The target was the tRNA threonylcarbamoyladenosine biosynthesis protein TsaE from an Actinomycetes bacterium.

Target sequence: MNTTMSFRTTSLGETHAFGEAVSELMNPGMTIVLVGGLGAGKTAFTQGVAKGLGIESRVTSPTFTMVATYDVDGRRGIRTLLHADLYRVGSGIEADDLAIGELVEEGAVAMVEWGDVAPDVLGGDQVFVHIETGSEDDERIFHFVDTDDIFNGGLISAAFERWGQS

Starting binder sequence: GKKEKKKRVIDVEIHLTSPDGEEYDYSFTLYLDKEDKPLISKLFQVIFKLISNKDLSPEEFKKLIKELEEIIKELKERYEEKEKEQ

All structures and binding outcomes described here came from computational prediction, and none was measured in an experiment.

Trial 1 made the change K37H in the binder's first helix and was predicted to improve binding. The lysine had formed a salt bridge with target E20, whereas the histidine rested against target A21 and E24. A compact ring may have suited this helical surface better than a long, flexible chain. Elsewhere, binder T17 gained a backbone hydrogen bond with target N2, and binder L43 and F44 reached target M5 and F144, respectively, so the benefit may have been spread across the interface. This variant became the parent, the best design so far and the basis for the next trial.

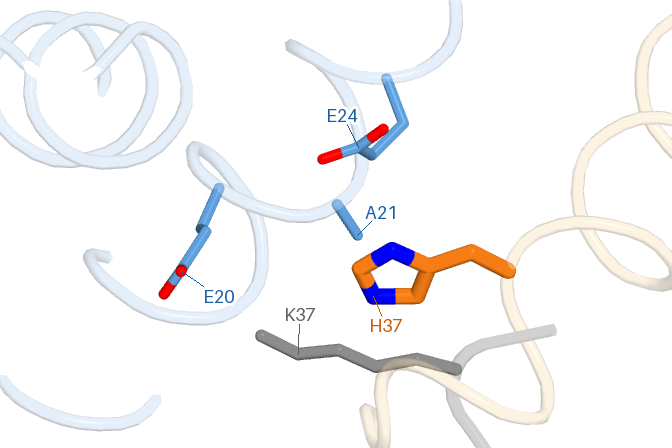
K37H with target E20, A21 and E24, showing the old side chain in gray, the new one in orange and target residues in blue. Here and below, any dashes link polar atoms that lie close in one sampled model; the discussion ignores those that don't recur across predictions.

Trial 2 tested T17I in the binder's first strand, and the change was predicted to impair binding severely. Threonine had made a backbone hydrogen bond with target N2, while isoleucine only leaned against target M1. Binder L43 also lost touch with target M5. Since isoleucine has the same backbone groups, the larger, nonpolar side chain probably disturbed the strand pairing indirectly. The parent was kept.

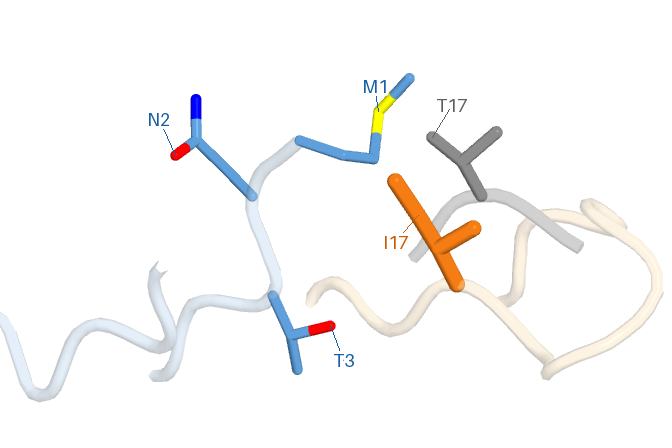
T17I beside target M1, N2 and T3.

In trial 3, H15A on the same strand was predicted to impair binding greatly. The histidine's backbone had been hydrogen bonded to that of target T4, but with alanine the binder could not be placed reliably on the target. That bond alone does not explain the loss, although alanine's weak preference for strands may have contributed. The change was discarded.

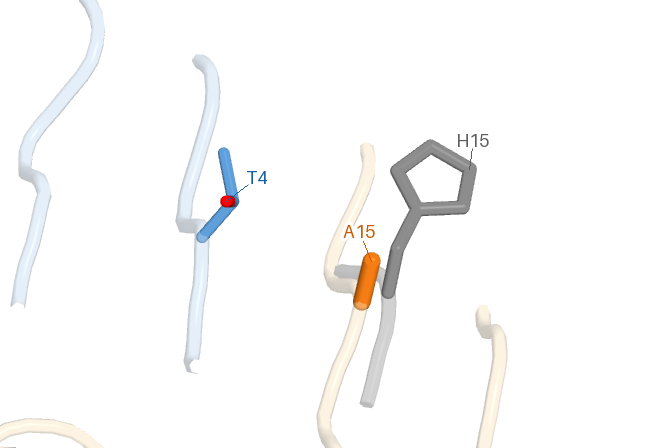
H15A next to target T4.

Trial 4 introduced R8H in the loop preceding that strand, with a predicted improvement in binding. Arginine had touched target A17, and histidine kept that contact while extending it to target G13 and E14. Glycine and alanine leave a shallow patch on a helix, and a small, flat ring plausibly lay closer to it. The parent now carried K37H and R8H.

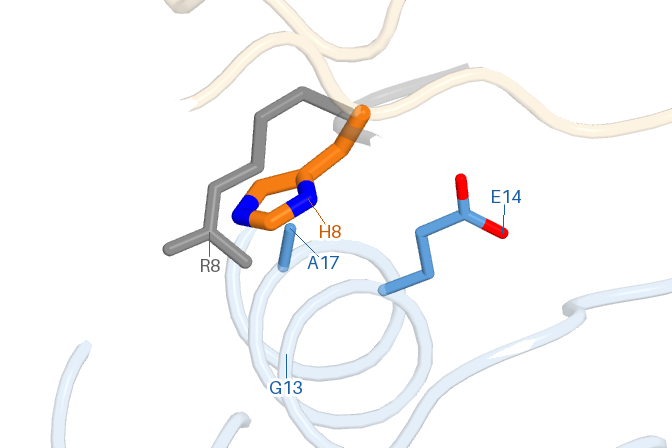
R8H with target G13, E14 and A17.

Trial 5 combined E13L in the first strand with L32M in a loop, and the pair was predicted to impair binding sharply. Binder L13 retained the backbone hydrogen bond with target S6 and added contacts with target A159, R162 and W163. Binder M32 still touched target A17 but lost the leucine's contact with F18. Meanwhile, binder F44 shifted away from target M5 and F144 toward A21. New contacts at the edge apparently did not make up for a disturbed hydrophobic center, though neither change could be blamed alone. Both were dropped.

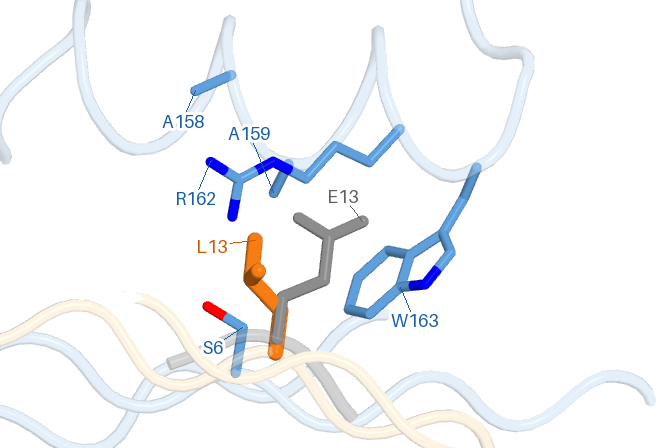
E13L among target S6, A158, A159, R162 and W163.

For trial 6, V12Q and F44M together were predicted to impair binding heavily. In the parent, strand residue V12 lay against target F7, and helix residue F44 nestled among target M5, F7, F18, V22, L25 and F144. The variant had no dependable bound arrangement. A polar amide beside this oily patch could have been costly, as could a more flexible side chain within it, but the trial did not separate the two. The parent stayed in place.

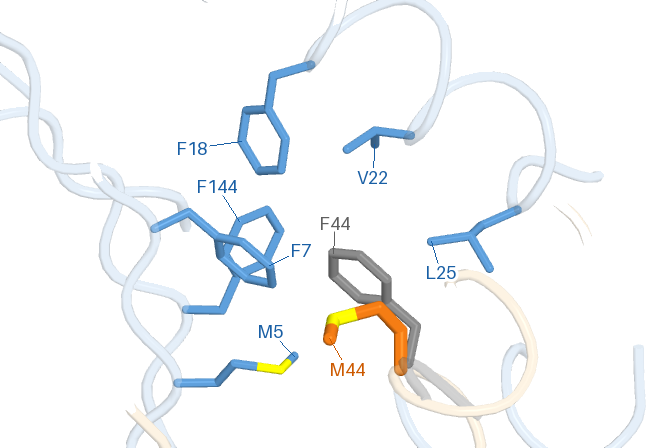
F44M, with the variant overlaid on the parent's pose, among target M5, F7, F18, V22, L25 and F144.

Trial 7 paired E13Q with F48K in the first helix and was predicted to impair binding. Binder Q13 preserved the backbone bond to target S6, and it also touched and hydrogen bonded to target W163. Binder F48 had lain against target F144 and W163, whereas the lysine formed a salt bridge with target D125 instead. Exposed polar interactions compete with water and may have been a poor exchange for aromatic contact, although the glutamine's share was unknown. Neither change was retained.

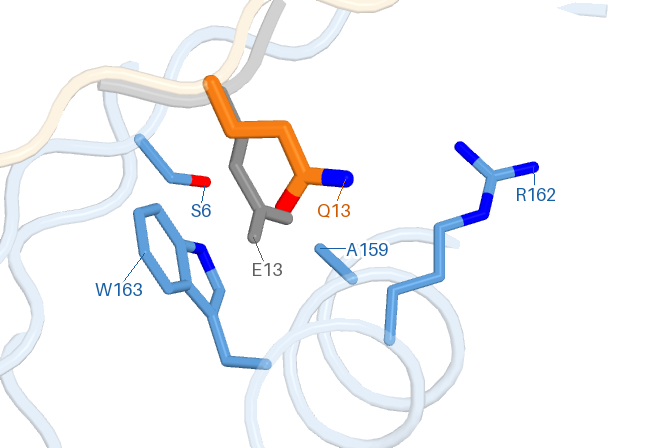
E13Q with target S6, A159, R162 and W163.

Trial 8 tried H15N, which was predicted to leave binding essentially unchanged. Asparagine kept the backbone pairing with target T4 and added a further hydrogen bond to that residue, with no evident benefit. Set beside H15A, this suggested that the position needed more than a methyl group, perhaps a polar side chain. Strand preference alone seemed an unlikely explanation, since asparagine is also a poor strand former. The parent kept H15.

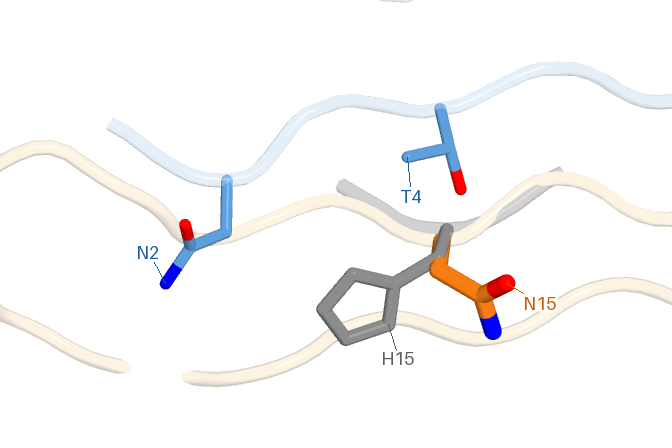
H15N near target N2 and T4.

In trial 9, L32V and L43Y were predicted to impair binding drastically. Binder L32 had covered target A17 and F18, and binder L43, in the first helix, had touched target M5. No trustworthy complex emerged for the variant. Valine may have been too short to reach its partners, or tyrosine too bulky for its space. Both leucines were kept.

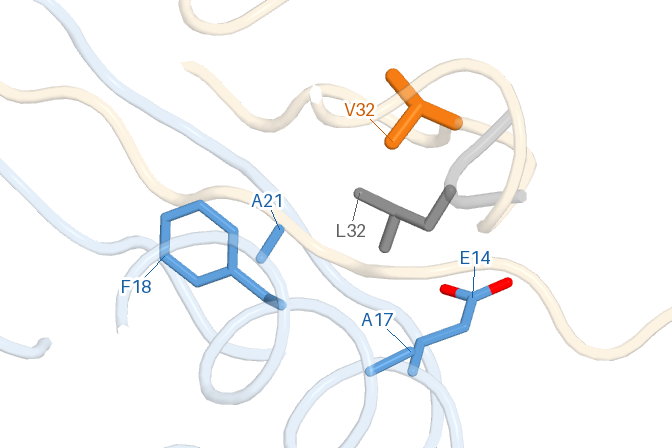
L32V, with the variant overlaid on the parent's pose, beside target E14, A17, F18 and A21.

Trial 10 made the single change H8W, and a large impairment of binding was predicted. Histidine had fitted against target G13, E14 and A17, but the tryptophan variant could not be positioned with any certainty. Both side chains are aromatic, so a ring was evidently not enough, and the much larger indole may have crowded the target helix. H8 remained in the parent.

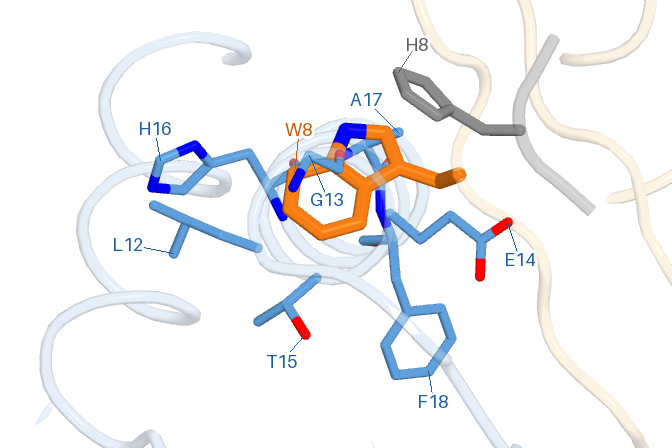
H8W, with the variant overlaid on the parent's pose, alongside target L12, G13, E14, T15, H16, A17 and F18.

Trial 11 brought V9S and D11E into the first strand, and together they were predicted to improve binding. Serine maintained the backbone hydrogen bond that valine had made to target E14. Glutamate kept both the backbone pairing and the salt bridge with target R8, and its longer side chain also lay along the arginine. That closer fit may have helped, even as binder F48 lost contact with target F144, but the gain could not be assigned to either change. Both entered the parent.

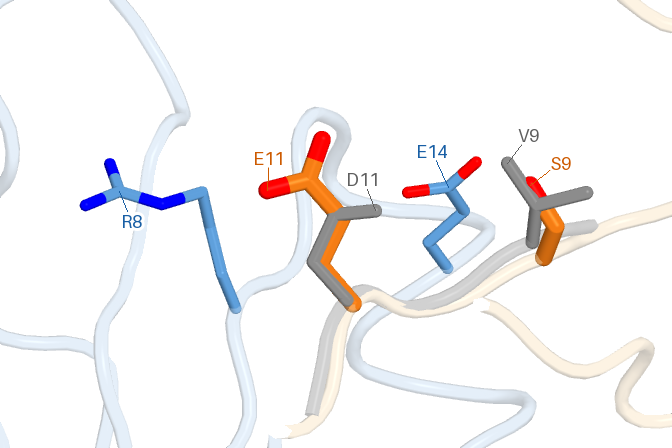
D11E and V9S with target R8 and E14.

Trial 12 joined H8L to F61M in the second helix and was predicted to impair binding substantially. Binder L8 touched the same target residues as histidine, G13, E14 and A17, and binder M61 touched target M1 as phenylalanine had. These local contacts therefore did not explain the outcome. Farther away, the salt bridges from binder E11 to target R8 and from binder K34 to target E20 disappeared, as did the contact of binder L32 with target F18. The first helix gained hydrophobic contacts, which apparently did not compensate. The variant was set aside.

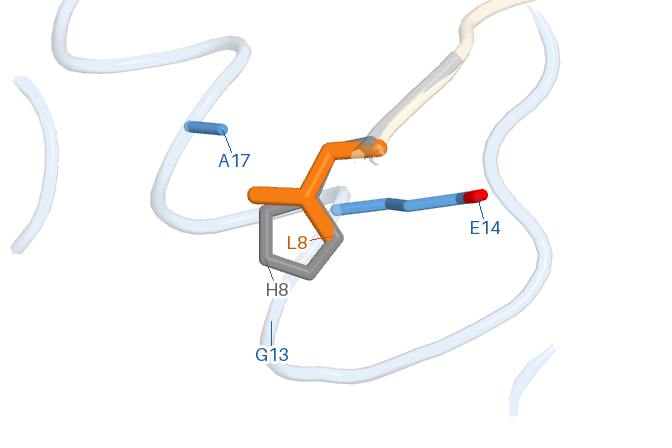
H8L against target G13, E14 and A17.

With I10A in the first strand and Q45R in the first helix, trial 13 was predicted to improve binding. Binder I10 had touched target F7, R8, T9 and F18, while alanine retained only F7. Position 45 stayed peripheral, with glutamine grazing target G164 and S166 and arginine grazing target E24. However, binder H8 gained a hydrogen bond to the backbone of target G13, and binder F48 regained target F144. Removing bulk may have let neighboring residues settle more favorably, though a contribution from the arginine could not be excluded. Both changes were carried forward.

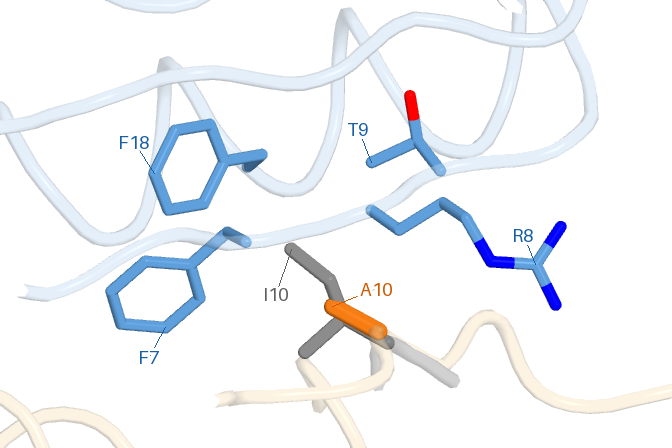
I10A with target F7, R8, T9 and F18.

Trial 14 tested K6F with I47Q, a combination predicted to impair binding markedly. Binder K6, in the N-terminal loop, had made no consistent contact with the target, whereas helix residue I47 had rested on target M5. The variant's placement on the target was unresolved. Putting a polar amide against the methionine seemed the likelier cause, but the new phenylalanine was never tested separately. The parent was unchanged.

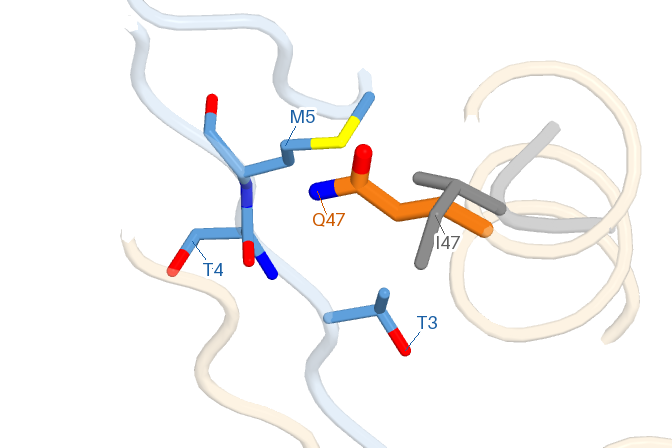
I47Q, with the variant overlaid on the parent's pose, near target T3, T4 and M5.

In trial 15, L16I and F44L were predicted to make little difference to binding. Binder I16 touched target T3 just as leucine had. Binder L44 kept target M5, F7 and L25 but lost F18, V22 and F144, while binder I51 picked up F144. Position 44 thus did not strictly require an aromatic ring, at least in this pairing, and a neighbor may have covered part of the gap. Neither change was adopted.

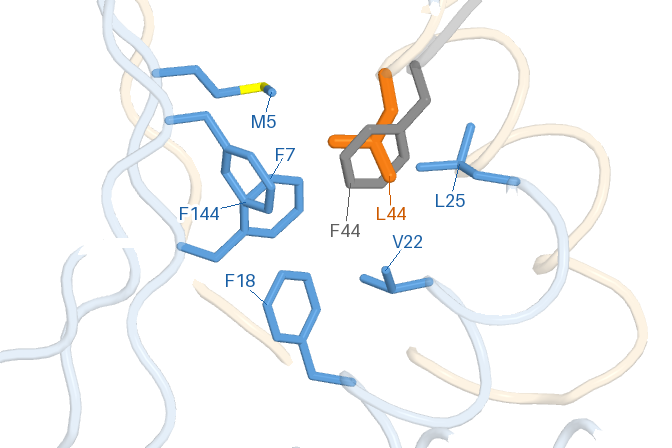
F44L among target M5, F7, F18, V22, L25 and F144.

Trial 16 placed S52K in the first helix, and predicted binding stayed about the same. Serine had no lasting contact with the target, and lysine formed a salt bridge with target D125. The attraction may have been offset by the cost of ordering a flexible side chain and stripping water from the charges. The parent kept S52.

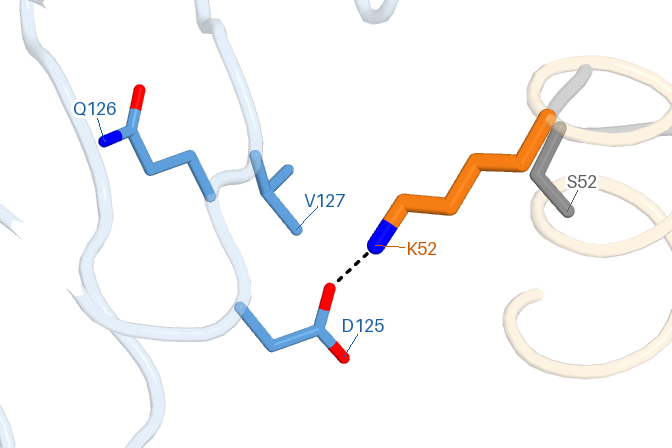
S52K near target D125, Q126 and V127.

The best design overall came from trial 13 and carried R8H, V9S, I10A, D11E, K37H and Q45R. It was predicted to bind far better than the starting design, and its interface was modelled with confidence.

Final binder sequence: GKKEKKKHSAEVEIHLTSPDGEEYDYSFTLYLDKEDHPLISKLFRVIFKLISNKDLSPEEFKKLIKELEEIIKELKERYEEKEKEQ

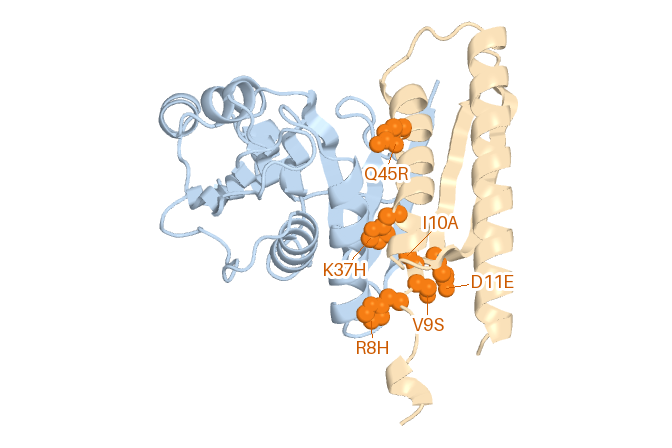
The whole final complex, with the target in pale blue, the binder in pale orange and side chains that differ from the start as orange spheres.

For this target, the predictions favored a binder strand paired with the target's N-terminal strand, through backbone bonds from binder E11, E13, H15 and T17 to target R8, S6, T4 and N2, respectively. Side chains mattered even at these positions: histidine or asparagine suited position 15, threonine suited 17, and an acidic residue at 11 complemented target R8. Small residues at 9 and 10 featured in the best design, though each arrived with another change.

Beside the strand, the predictions favored nonpolar cover for target M5, F7, F18, L25 and F144, supplied by binder V12, I14, L32, L43, F44, I47 and F48, with leucine tolerated at 44. Against the target helix running from G13 to L25, compact histidines were preferred at binder positions 8 and 37.

The predictions argued against tryptophan at 8, alanine at 15 and isoleucine at 17. Polar replacements at 12, 47 and 48 and substitutions at 32 also fared poorly, although only paired trials tested them. Extra hydrogen bonds or salt bridges at the rim brought no predicted gain on their own, and the favored designs were those that kept strand pairing and the hydrophobic center intact.